What can a binder do with a phenylalanine that sits out on a loop? Phe15 is the most distinctive residue of the site explored here: a large aromatic ring flanked by Pro14 and, a little further on, Leu17. Beside it runs a helical surface of a different character, where Asn24 and Ile25 lead to Glu28, Arg31, Glu32, Lys33 and Asp36, so that acidic and basic side chains alternate. A second helix adds Glu96, Ser99 and Ile100.

The target is a KH type-2 domain-containing protein from Pentapetalae, and KH domains are best known for binding nucleic acids. No experiment stands behind what follows: structures and binding effects alike are computational predictions.

The target reads: MHKEAVKRPWDEDPFTLTEEVMKNISLEVVREKLLDHVHQEIPYNIEHRLVDWKELRDSSLRIEQHFITPKMSQRKILVGKKGSKIGRIGLEANEELRSIFKRNVHLILMVRLKS

The binder is a small helical protein of 94 residues. The first incumbent, the design that every mutant must beat, reads: SIEEIKKYLKKIRKIAKILKDNPNLSDKEVEKLFKELLELLKKAKKEIKENKDDPEGQELKNRFLIRIQIDAIAFGYYSPEFIKELSKVFKEFQ

Modelled complex:
């Protein structure tokens, strides 16, 4: 019988889509796209932070995340020629997040060098 | 091993993407993909438990749990059996 899965399984279990859960999902999706496009040890040695999260008036989400790299060479690899790699990561993550959250997402990714 | 966990997580994502991107799959194809996805989830769970003392294993556990949440949101409507298994796995790691 379908009583638990059909009606409201999410309201009473860990799969409720709270803002905290949404933030965690946004970080994981971006990290997955990073791993798709950046190889070797770089994705495992950089910091990744959620910097800003805003729900706009039209119900879209503005999400800003930063990658912080310890070396300039890593930053250059992550950014790619004319920003092509970070741009592809951002585009693919944005598309998936829109699908998951069922609303528009404006994802901003920046790559910073650690001080 | 840590590498096996990474491999299983990558495969889970690929199957989830196939299910999401191909709404015209037959019921038989969909059922086969969900069974494969469940098998990979169980394999990933086992490997994560066997590596619980490795700091990288703990990080992969957290990422696995978030992947479970994503798949539950995406597929909970289509497979009550799948959602039941995901809830069980999620609670086991609490």

How does it meet the site? Mostly through its helix 3. There Ile68, Gln69 and Ala72 touch the target's Phe15, Ile73 touches Leu17, Ile66 covers Asn24, Ile25 and Glu28, and Ile70 reaches Ile25 and Ile100. Arg63 pairs with Glu28, and Arg67 with Glu32 and Glu96. From helix 1, Arg13 pairs with Glu32 and Asp36; from helix 4, Phe90 rests on Pro14 and Phe15.

## K84Y

What happens when a lysine on the binder's helix 4 becomes a tyrosine, trading a flexible charge for an aromatic ring? The predicted effect is neutral, and the incumbent stays. Lys84 has no lasting contact with the target, whereas Tyr84 lies against the target's Pro9, and the modelled pose shifts. A ring against a proline is a reasonable pairing, but this one is at the edge of the site, which may be why it changes so little.

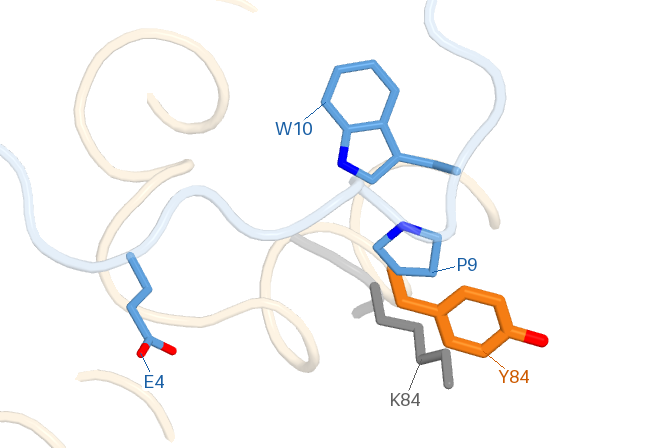
K84Y in close-up with target residues Glu4, Pro9 and Trp10; the old side chain is gray, the new one orange and the target's residues blue. The close-ups each come from a single predicted structure, whose polar contacts are dashed; the text follows the consensus of the predictions, so the two can differ.

## E59R

Does it matter if a glutamate at the start of the binder's helix 3 becomes an arginine, reversing its charge? Again the prediction shows no real change, and the mutation is not carried forward. Glu59 has only a glancing contact with the target's Arg31, and Arg59 has none that lasts, as one might expect when two positive charges meet. The neighboring Arg63 also loses its salt bridge with Glu28. That loss might be expected to hurt, and the contacts don't explain why the ranking holds steady.

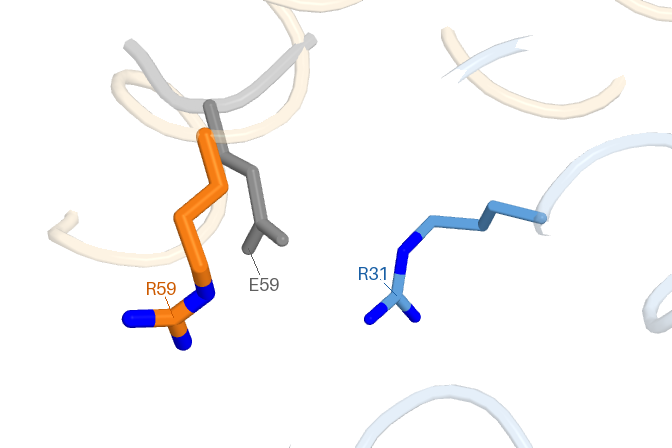
E59R in close-up with the target's Arg31.

## A72P

Can a proline replace the alanine at position 72, well inside helix 3? The answer is a large predicted loss, and the incumbent keeps its alanine. Ala72 is small and lies against the target's Trp10 and Phe15. With Pro72 the model finds no arrangement it can trust, so there are no new contacts to compare. The likely reason is the backbone: proline fits poorly in the middle of a helix, and this helix carries most of the interface.

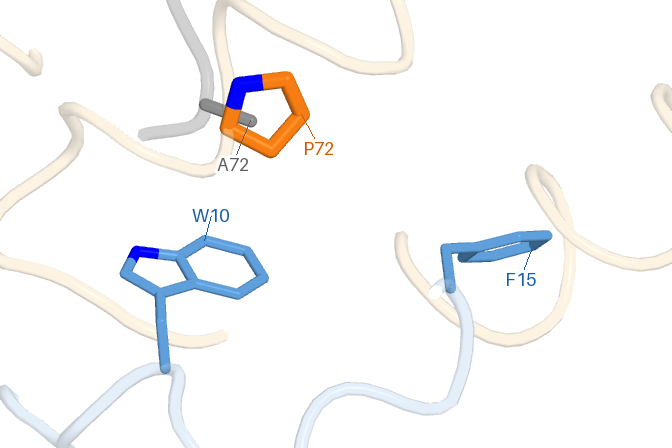
A72P in close-up with target residues Trp10 and Phe15.

## R63N + I66W + K91V

What if three positions change together, with Arg63 becoming asparagine, Ile66 tryptophan and Lys91 valine? The predicted effect is strongly negative, and all three mutations are dropped. In the incumbent, Arg63 lies along the target's Glu28 and Arg31 and pairs with Glu28, Ile66 covers Asn24, Ile25 and Glu28, and Lys91 touches nothing for long. The mutant has no reliable modelled pose. Losing the positive charge opposite Glu28 may contribute, but the trio can't be untangled from this result.

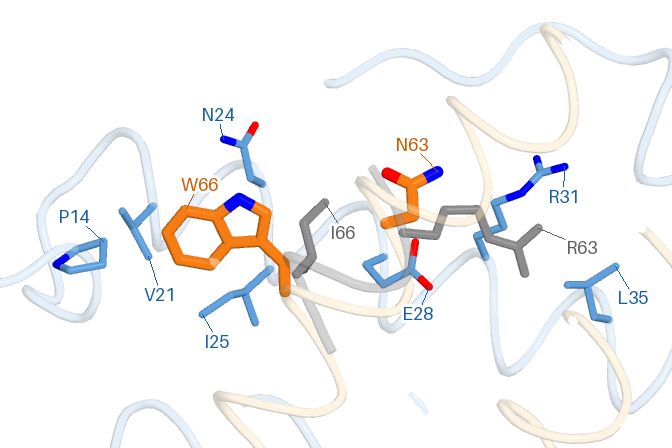
I66W and R63N, with the mutant laid onto the earlier design's pose, beside target residues Pro14, Val21, Asn24, Ile25, Glu28, Arg31 and Leu35.

## I66W

And if the tryptophan at position 66 comes alone? Now there is a predicted gain, and I66W joins the incumbent. Trp66 still covers the target's Asn24, Ile25 and Glu28, as Ile66 did, and adds a hydrogen bond to Glu28. The pose shifts too: Glu59 now touches Tyr44, while Asn62 and Arg63 form new hydrogen bonds to Glu28, Arg63 to its backbone. A plausible reason is that tryptophan pairs a broad nonpolar surface with a polar N–H group, which suits a patch where Ile25 adjoins Glu28.

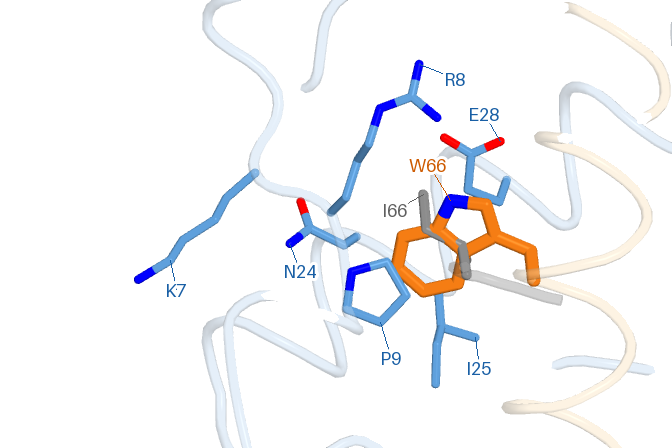
I66W in close-up with target residues Lys7, Arg8, Pro9, Asn24, Ile25 and Glu28.

## R63T + I73W + F90Y

With Trp66 in place, can the incumbent also take threonine at 63, tryptophan at 73 and tyrosine at 90? The prediction is a heavy loss, and none of the three is kept. Before the change, Arg63 is bound to the target's Glu28 by charge and hydrogen bonding, Ile73 sits against Phe15 and Leu17, and Phe90 meets Pro14. Afterwards no dependable pose emerges. Tryptophan is much larger than isoleucine and may not fit at position 73, but threonine also removes a charge, and the result doesn't separate them.

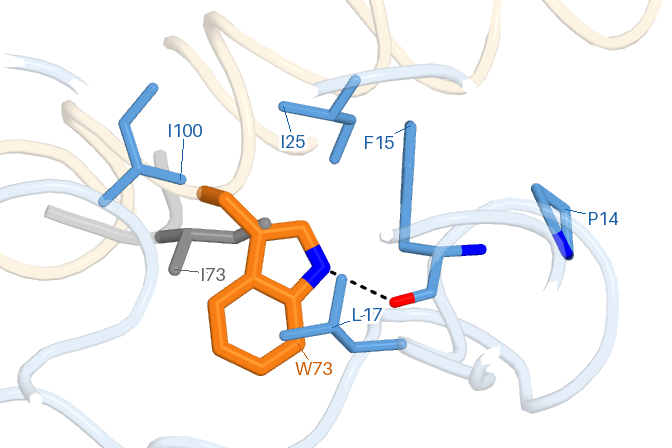
I73W in close-up with target residues Pro14, Phe15, Leu17, Ile25 and Ile100.

## N62E + W66I + F82K

What if Trp66 goes back to isoleucine while Asn62 becomes glutamate and Phe82, on helix 4, becomes lysine? The predicted effect is positive, and this triple mutant is the new incumbent. Ile66 keeps the contacts with the target's Asn24, Ile25 and Glu28 but gives up the hydrogen bond. Glu62 loses the one Asn62 had, and position 82 has no lasting contact before or after. The pose shifts, and Phe90 gains Phe15.

So where does the gain come from? The contacts don't say. With Ile66 restored, though, this incumbent differs from the starting design only by N62E and F82K, so that pair together accounts for the predicted advantage over the start.

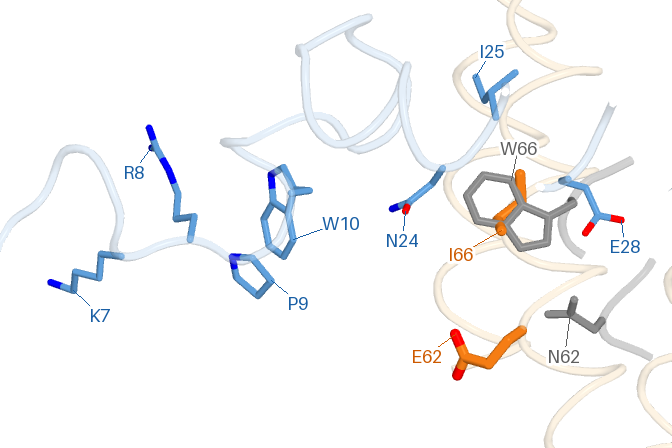
W66I and N62E in close-up with target residues Lys7, Arg8, Pro9, Trp10, Asn24, Ile25 and Glu28.

## R13H + I70V

Could histidine stand in for Arg13 on helix 1, with valine for Ile70 on helix 3? The model predicts a severe loss, and the incumbent is unchanged. Arg13 forms salt bridges with the target's Glu32 and Asp36, while Ile70 lies against Ile25 and Ile100. The mutant yields no pose worth reading. Histidine is shorter than arginine and mostly uncharged at neutral pH, so weaker pairing with the two acids is a fair suspicion, though I70V may share the blame.

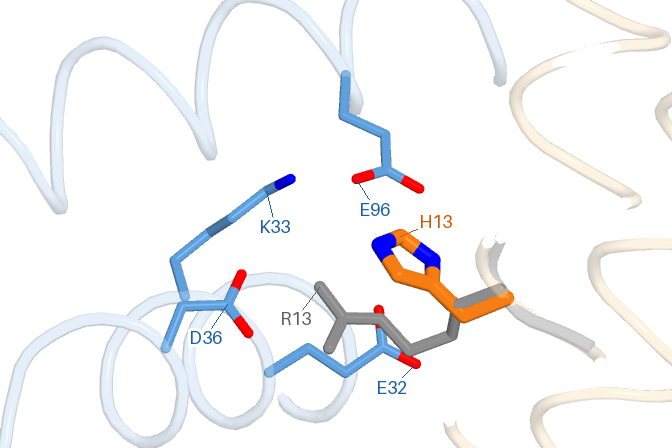
R13H, with the mutant laid onto the earlier design's pose, beside target residues Glu32, Lys33, Asp36 and Glu96.

## R13K + Q69E + F90L

Is lysine a safer substitute at 13, if Gln69 also becomes glutamate and Phe90 leucine? The predicted effect is again strongly negative, and nothing carries over. This time the model offers a pose, and it has moved. Lys13 no longer holds the target's Glu32 and Asp36 and is left near Lys33. Glu69 leaves Phe15 for Arg8 and Trp10, pairing with Arg8 but sitting near Glu28. Leu90 trades Phe15 for Trp10. Glu62 gains a salt bridge with Arg31, yet Arg63 loses its own with Glu28. New charge pairs seemingly don't repay the lost ones and the abandoned Phe15, but no single mutation can be blamed.

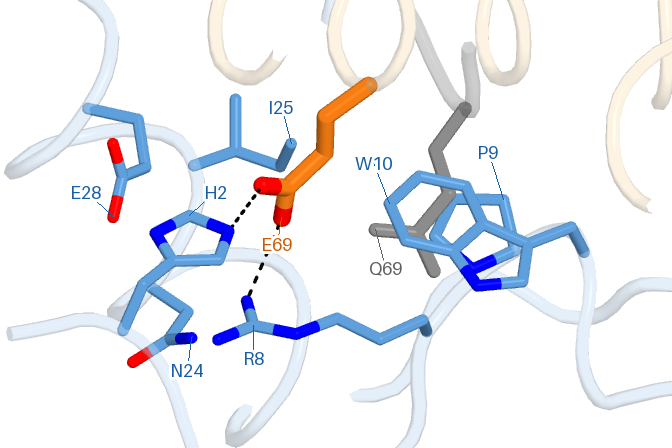
Q69E in close-up with target residues His2, Arg8, Pro9, Trp10, Asn24, Ile25 and Glu28.

## I66V + Y77R

What does trimming Ile66 to valine do, when Tyr77 in a binder loop becomes arginine as well? The outcome is a predicted gain, and both mutations enter the incumbent. Val66 keeps all three neighbors, Asn24, Ile25 and Glu28, despite its smaller size. Position 77 has no lasting contact in either version. Elsewhere, Lys20 now hydrogen-bonds to the target's Ser99, Ile73 adds Phe15, and Ile70 exchanges Ile100 for Glu28, while Arg67 loses its salt bridge with Glu96. The balance is mixed, and the two mutations share whatever credit is due.

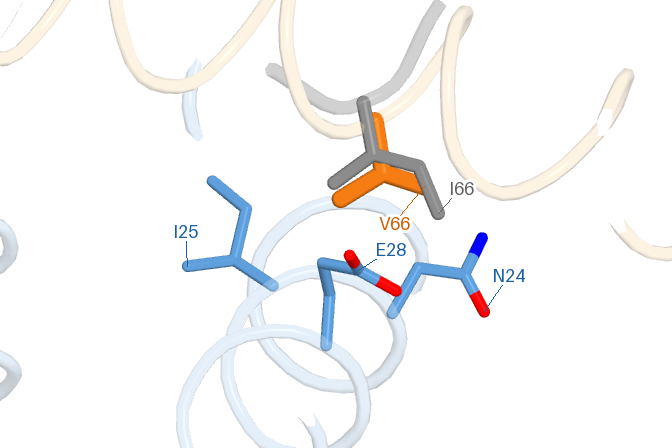
I66V in close-up with target residues Asn24, Ile25 and Glu28.

## R67N

Does Arg67, in the middle of helix 3, need its charge? Changed alone to asparagine, it brings a predicted loss, so the arginine stays. Arg67 forms a salt bridge with the target's Glu32. Asn67 turns to Glu28 instead, touching it and hydrogen-bonding to it. Around it, Arg13 swaps Asp36 for Glu96, and Lys20 loses its hydrogen bond to Ser99. Asparagine is shorter and uncharged, so it probably can't replace a positive charge among these acids.

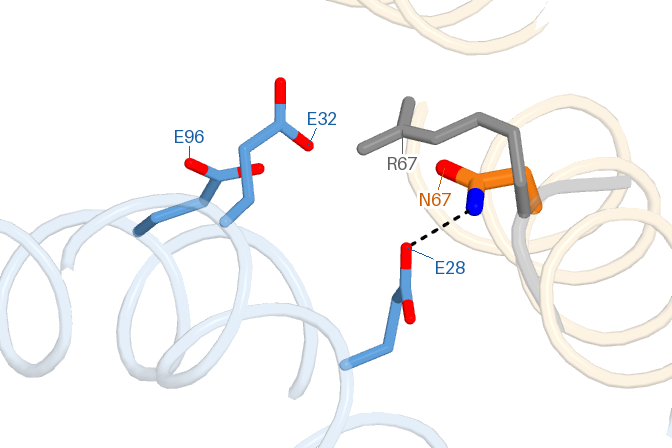
R67N in close-up with target residues Glu28, Glu32 and Glu96.

## I73L

Isoleucine and leucine have the same number of atoms, so can they be exchanged at position 73? The predicted effect is negative, and Ile73 remains. Leu73 touches the same two target residues, Phe15 and Leu17. The differences lie further off: Lys20 loses its hydrogen bond to Ser99 and Glu59 its salt bridge with Arg31, while Ile70 gains Ile100. Perhaps the different branching of leucine disturbs the fit enough to unsettle these neighbors.

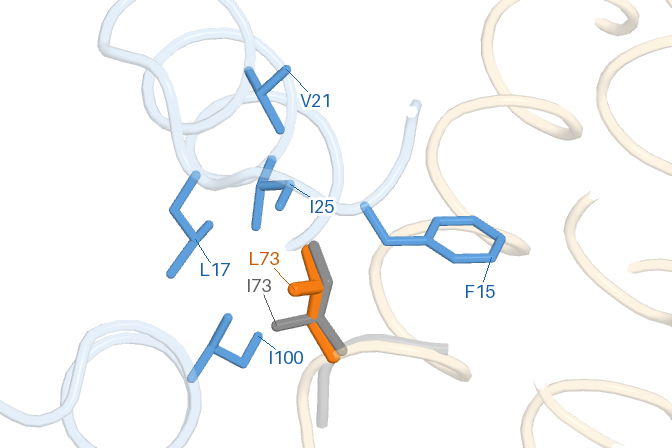
I73L in close-up with target residues Phe15, Leu17, Val21, Ile25 and Ile100.

## E85K + F90Y

What if helix 4 takes a lysine for Glu85 and a tyrosine for Phe90? There is a predicted loss, and both mutations are set aside. On contacts alone this is a surprise: Tyr90 keeps the target's Pro14 and adds Phe15, and position 85 has no lasting contact either way. Nothing in the modelled interface explains the decline, and the pair doesn't show which mutation is responsible.

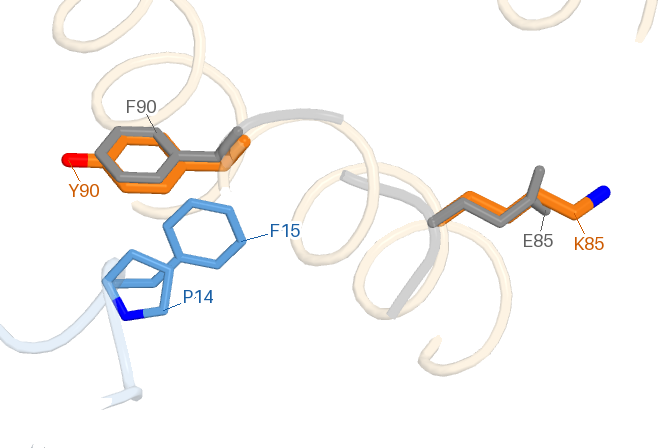
F90Y and E85K in close-up with target residues Pro14 and Phe15.

## S87A

Does Ser87, also on helix 4, need its hydroxyl group? Apparently not: with alanine the predicted effect is neutral, and the incumbent stands. Ser87 touches the target's Phe15, and Ala87 touches both Phe15 and Pro14. The serine makes no hydrogen bond to the target here, so losing its hydroxyl plausibly costs little.

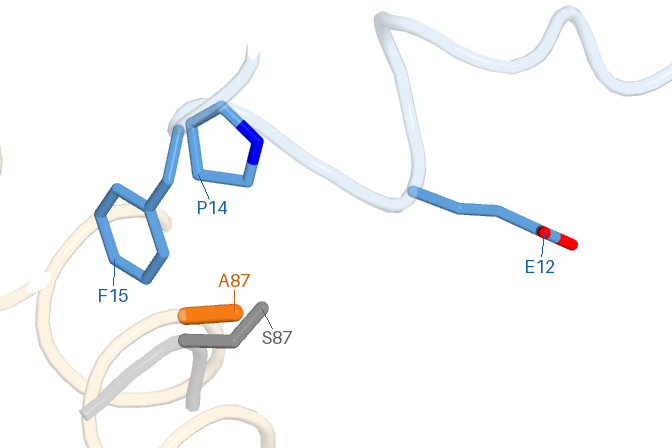
S87A in close-up with target residues Glu12, Pro14 and Phe15.

## K20I + S87A + F90Y

Now suppose S87A returns with F90Y, and Lys20 on helix 1 becomes isoleucine: does the balance tip? It stays level in the prediction, and none of the three is adopted. Ile20 gives up the hydrogen bond to the target's Ser99 for a light brush with Ser99 and Ile100. Ala87 and Tyr90 both touch Pro14 and Phe15. Arg67 regains Glu96 and Arg77 hydrogen-bonds to the backbone of Ser99, but Ile73 loses Phe15, and Ile70 exchanges Glu28 for Ile100. Gains and losses may simply offset each other.

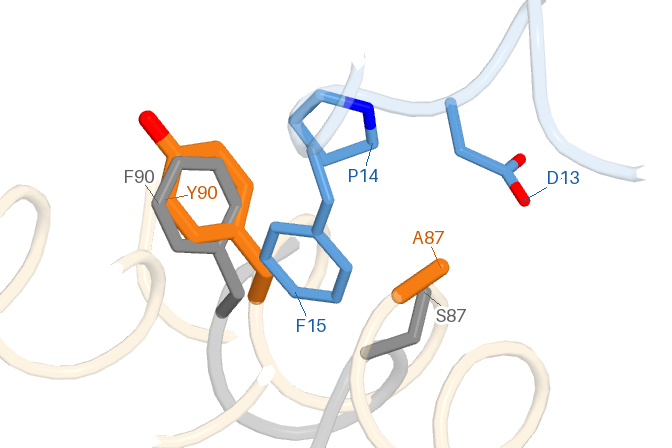
F90Y and S87A in close-up with target residues Asp13, Pro14 and Phe15.

## Q69L

Phe15 is greasy, so would leucine serve better than glutamine at position 69? Tested alone, it brings a large predicted loss, and Gln69 keeps its place. The glutamine touches the target's Phe15 and hydrogen-bonds to the backbone of Pro14. Leu69 touches only Pro14, and Leu86 loses Phe15 as well. Ile70 gains Ile100, but Arg77 ends up near Lys102, another positive charge. Leucine can't form the side-chain hydrogen bond, which is the likeliest reason for the drop.

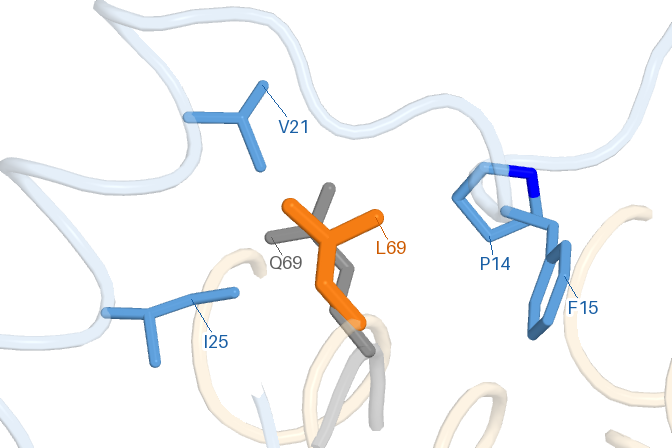
Q69L in close-up with target residues Pro14, Phe15, Val21 and Ile25.

## K20I + V66I + Q69L

Can the same leucine fare better beside isoleucines at 20 and 66? The mutant still shows a predicted loss, and the incumbent holds. Leu69 does touch the target's Phe15 this time, but the hydrogen bond to Pro14 is again missing. Ile66 covers the same three residues as Val66, and Ile20 rests on Ser99 without its hydrogen bond. Arg67 regains Glu96, while Arg63 loses Arg31 and Ile68 loses Phe15. The missing polar contact at 69 fits the result, though three mutations share it.

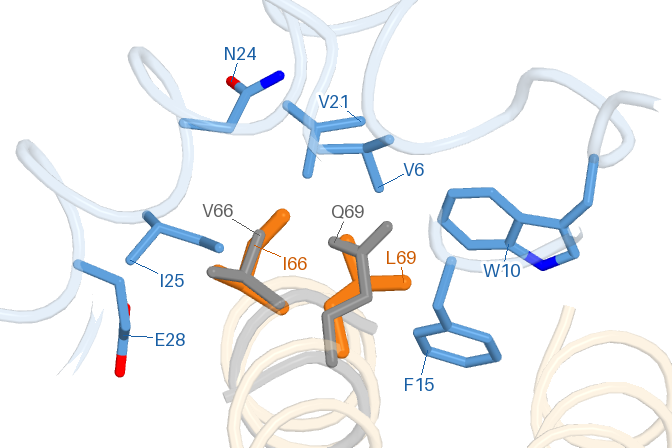
V66I and Q69L in close-up with target residues Val6, Trp10, Phe15, Val21, Asn24, Ile25 and Glu28.

## What this target wants

Which design is left standing? It is the starting design with N62E, I66V, Y77R and F82K, and its predicted advantage over the start is large: SIEEIKKYLKKIRKIAKILKDNPNLSDKEVEKLFKELLELLKKAKKEIKENKDDPEGQELKERFLVRIQIDAIAFGRYSPEKIKELSKVFKEFQ

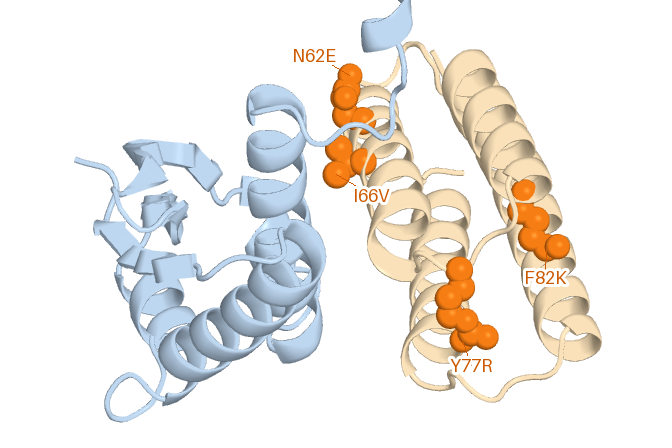
The whole final complex, with the target pale blue, the binder pale orange and the side chains that differ from the start shown as orange spheres.

What do the predictions favor, then? Around the target's Phe15 and Pro14, they favor a closely fitted helix 3: a small residue at 72, never proline; isoleucine at 73, since leucine alone is worse; and glutamine at 69, which meets the ring and the Pro14 backbone together. Leucine at 69 loses that hydrogen bond, and glutamate fares badly in the one combination that includes it.

Against the acidic residues Glu28, Glu32 and Asp36, they favor arginine. The case is clearest at 67, where asparagine alone is worse. At 13 and 63 the replacements fail only in company, so keeping arginine is sensible but less firmly supported.

Over Asn24, Ile25 and Glu28, position 66 needs a nonpolar side chain but is forgiving: valine, isoleucine and tryptophan all make the contact, and their exact order is blurred by accompanying mutations. Phenylalanine at 90 is a sound default; tyrosine appears in both neutral and losing combinations. Serine or alanine will do at 87.

Finally, not every useful mutation need touch the target. N62E and F82K bring a joint predicted gain without obvious new contacts of their own, and Y77R is part of another. The contacts explain much of this interface, but not all of it.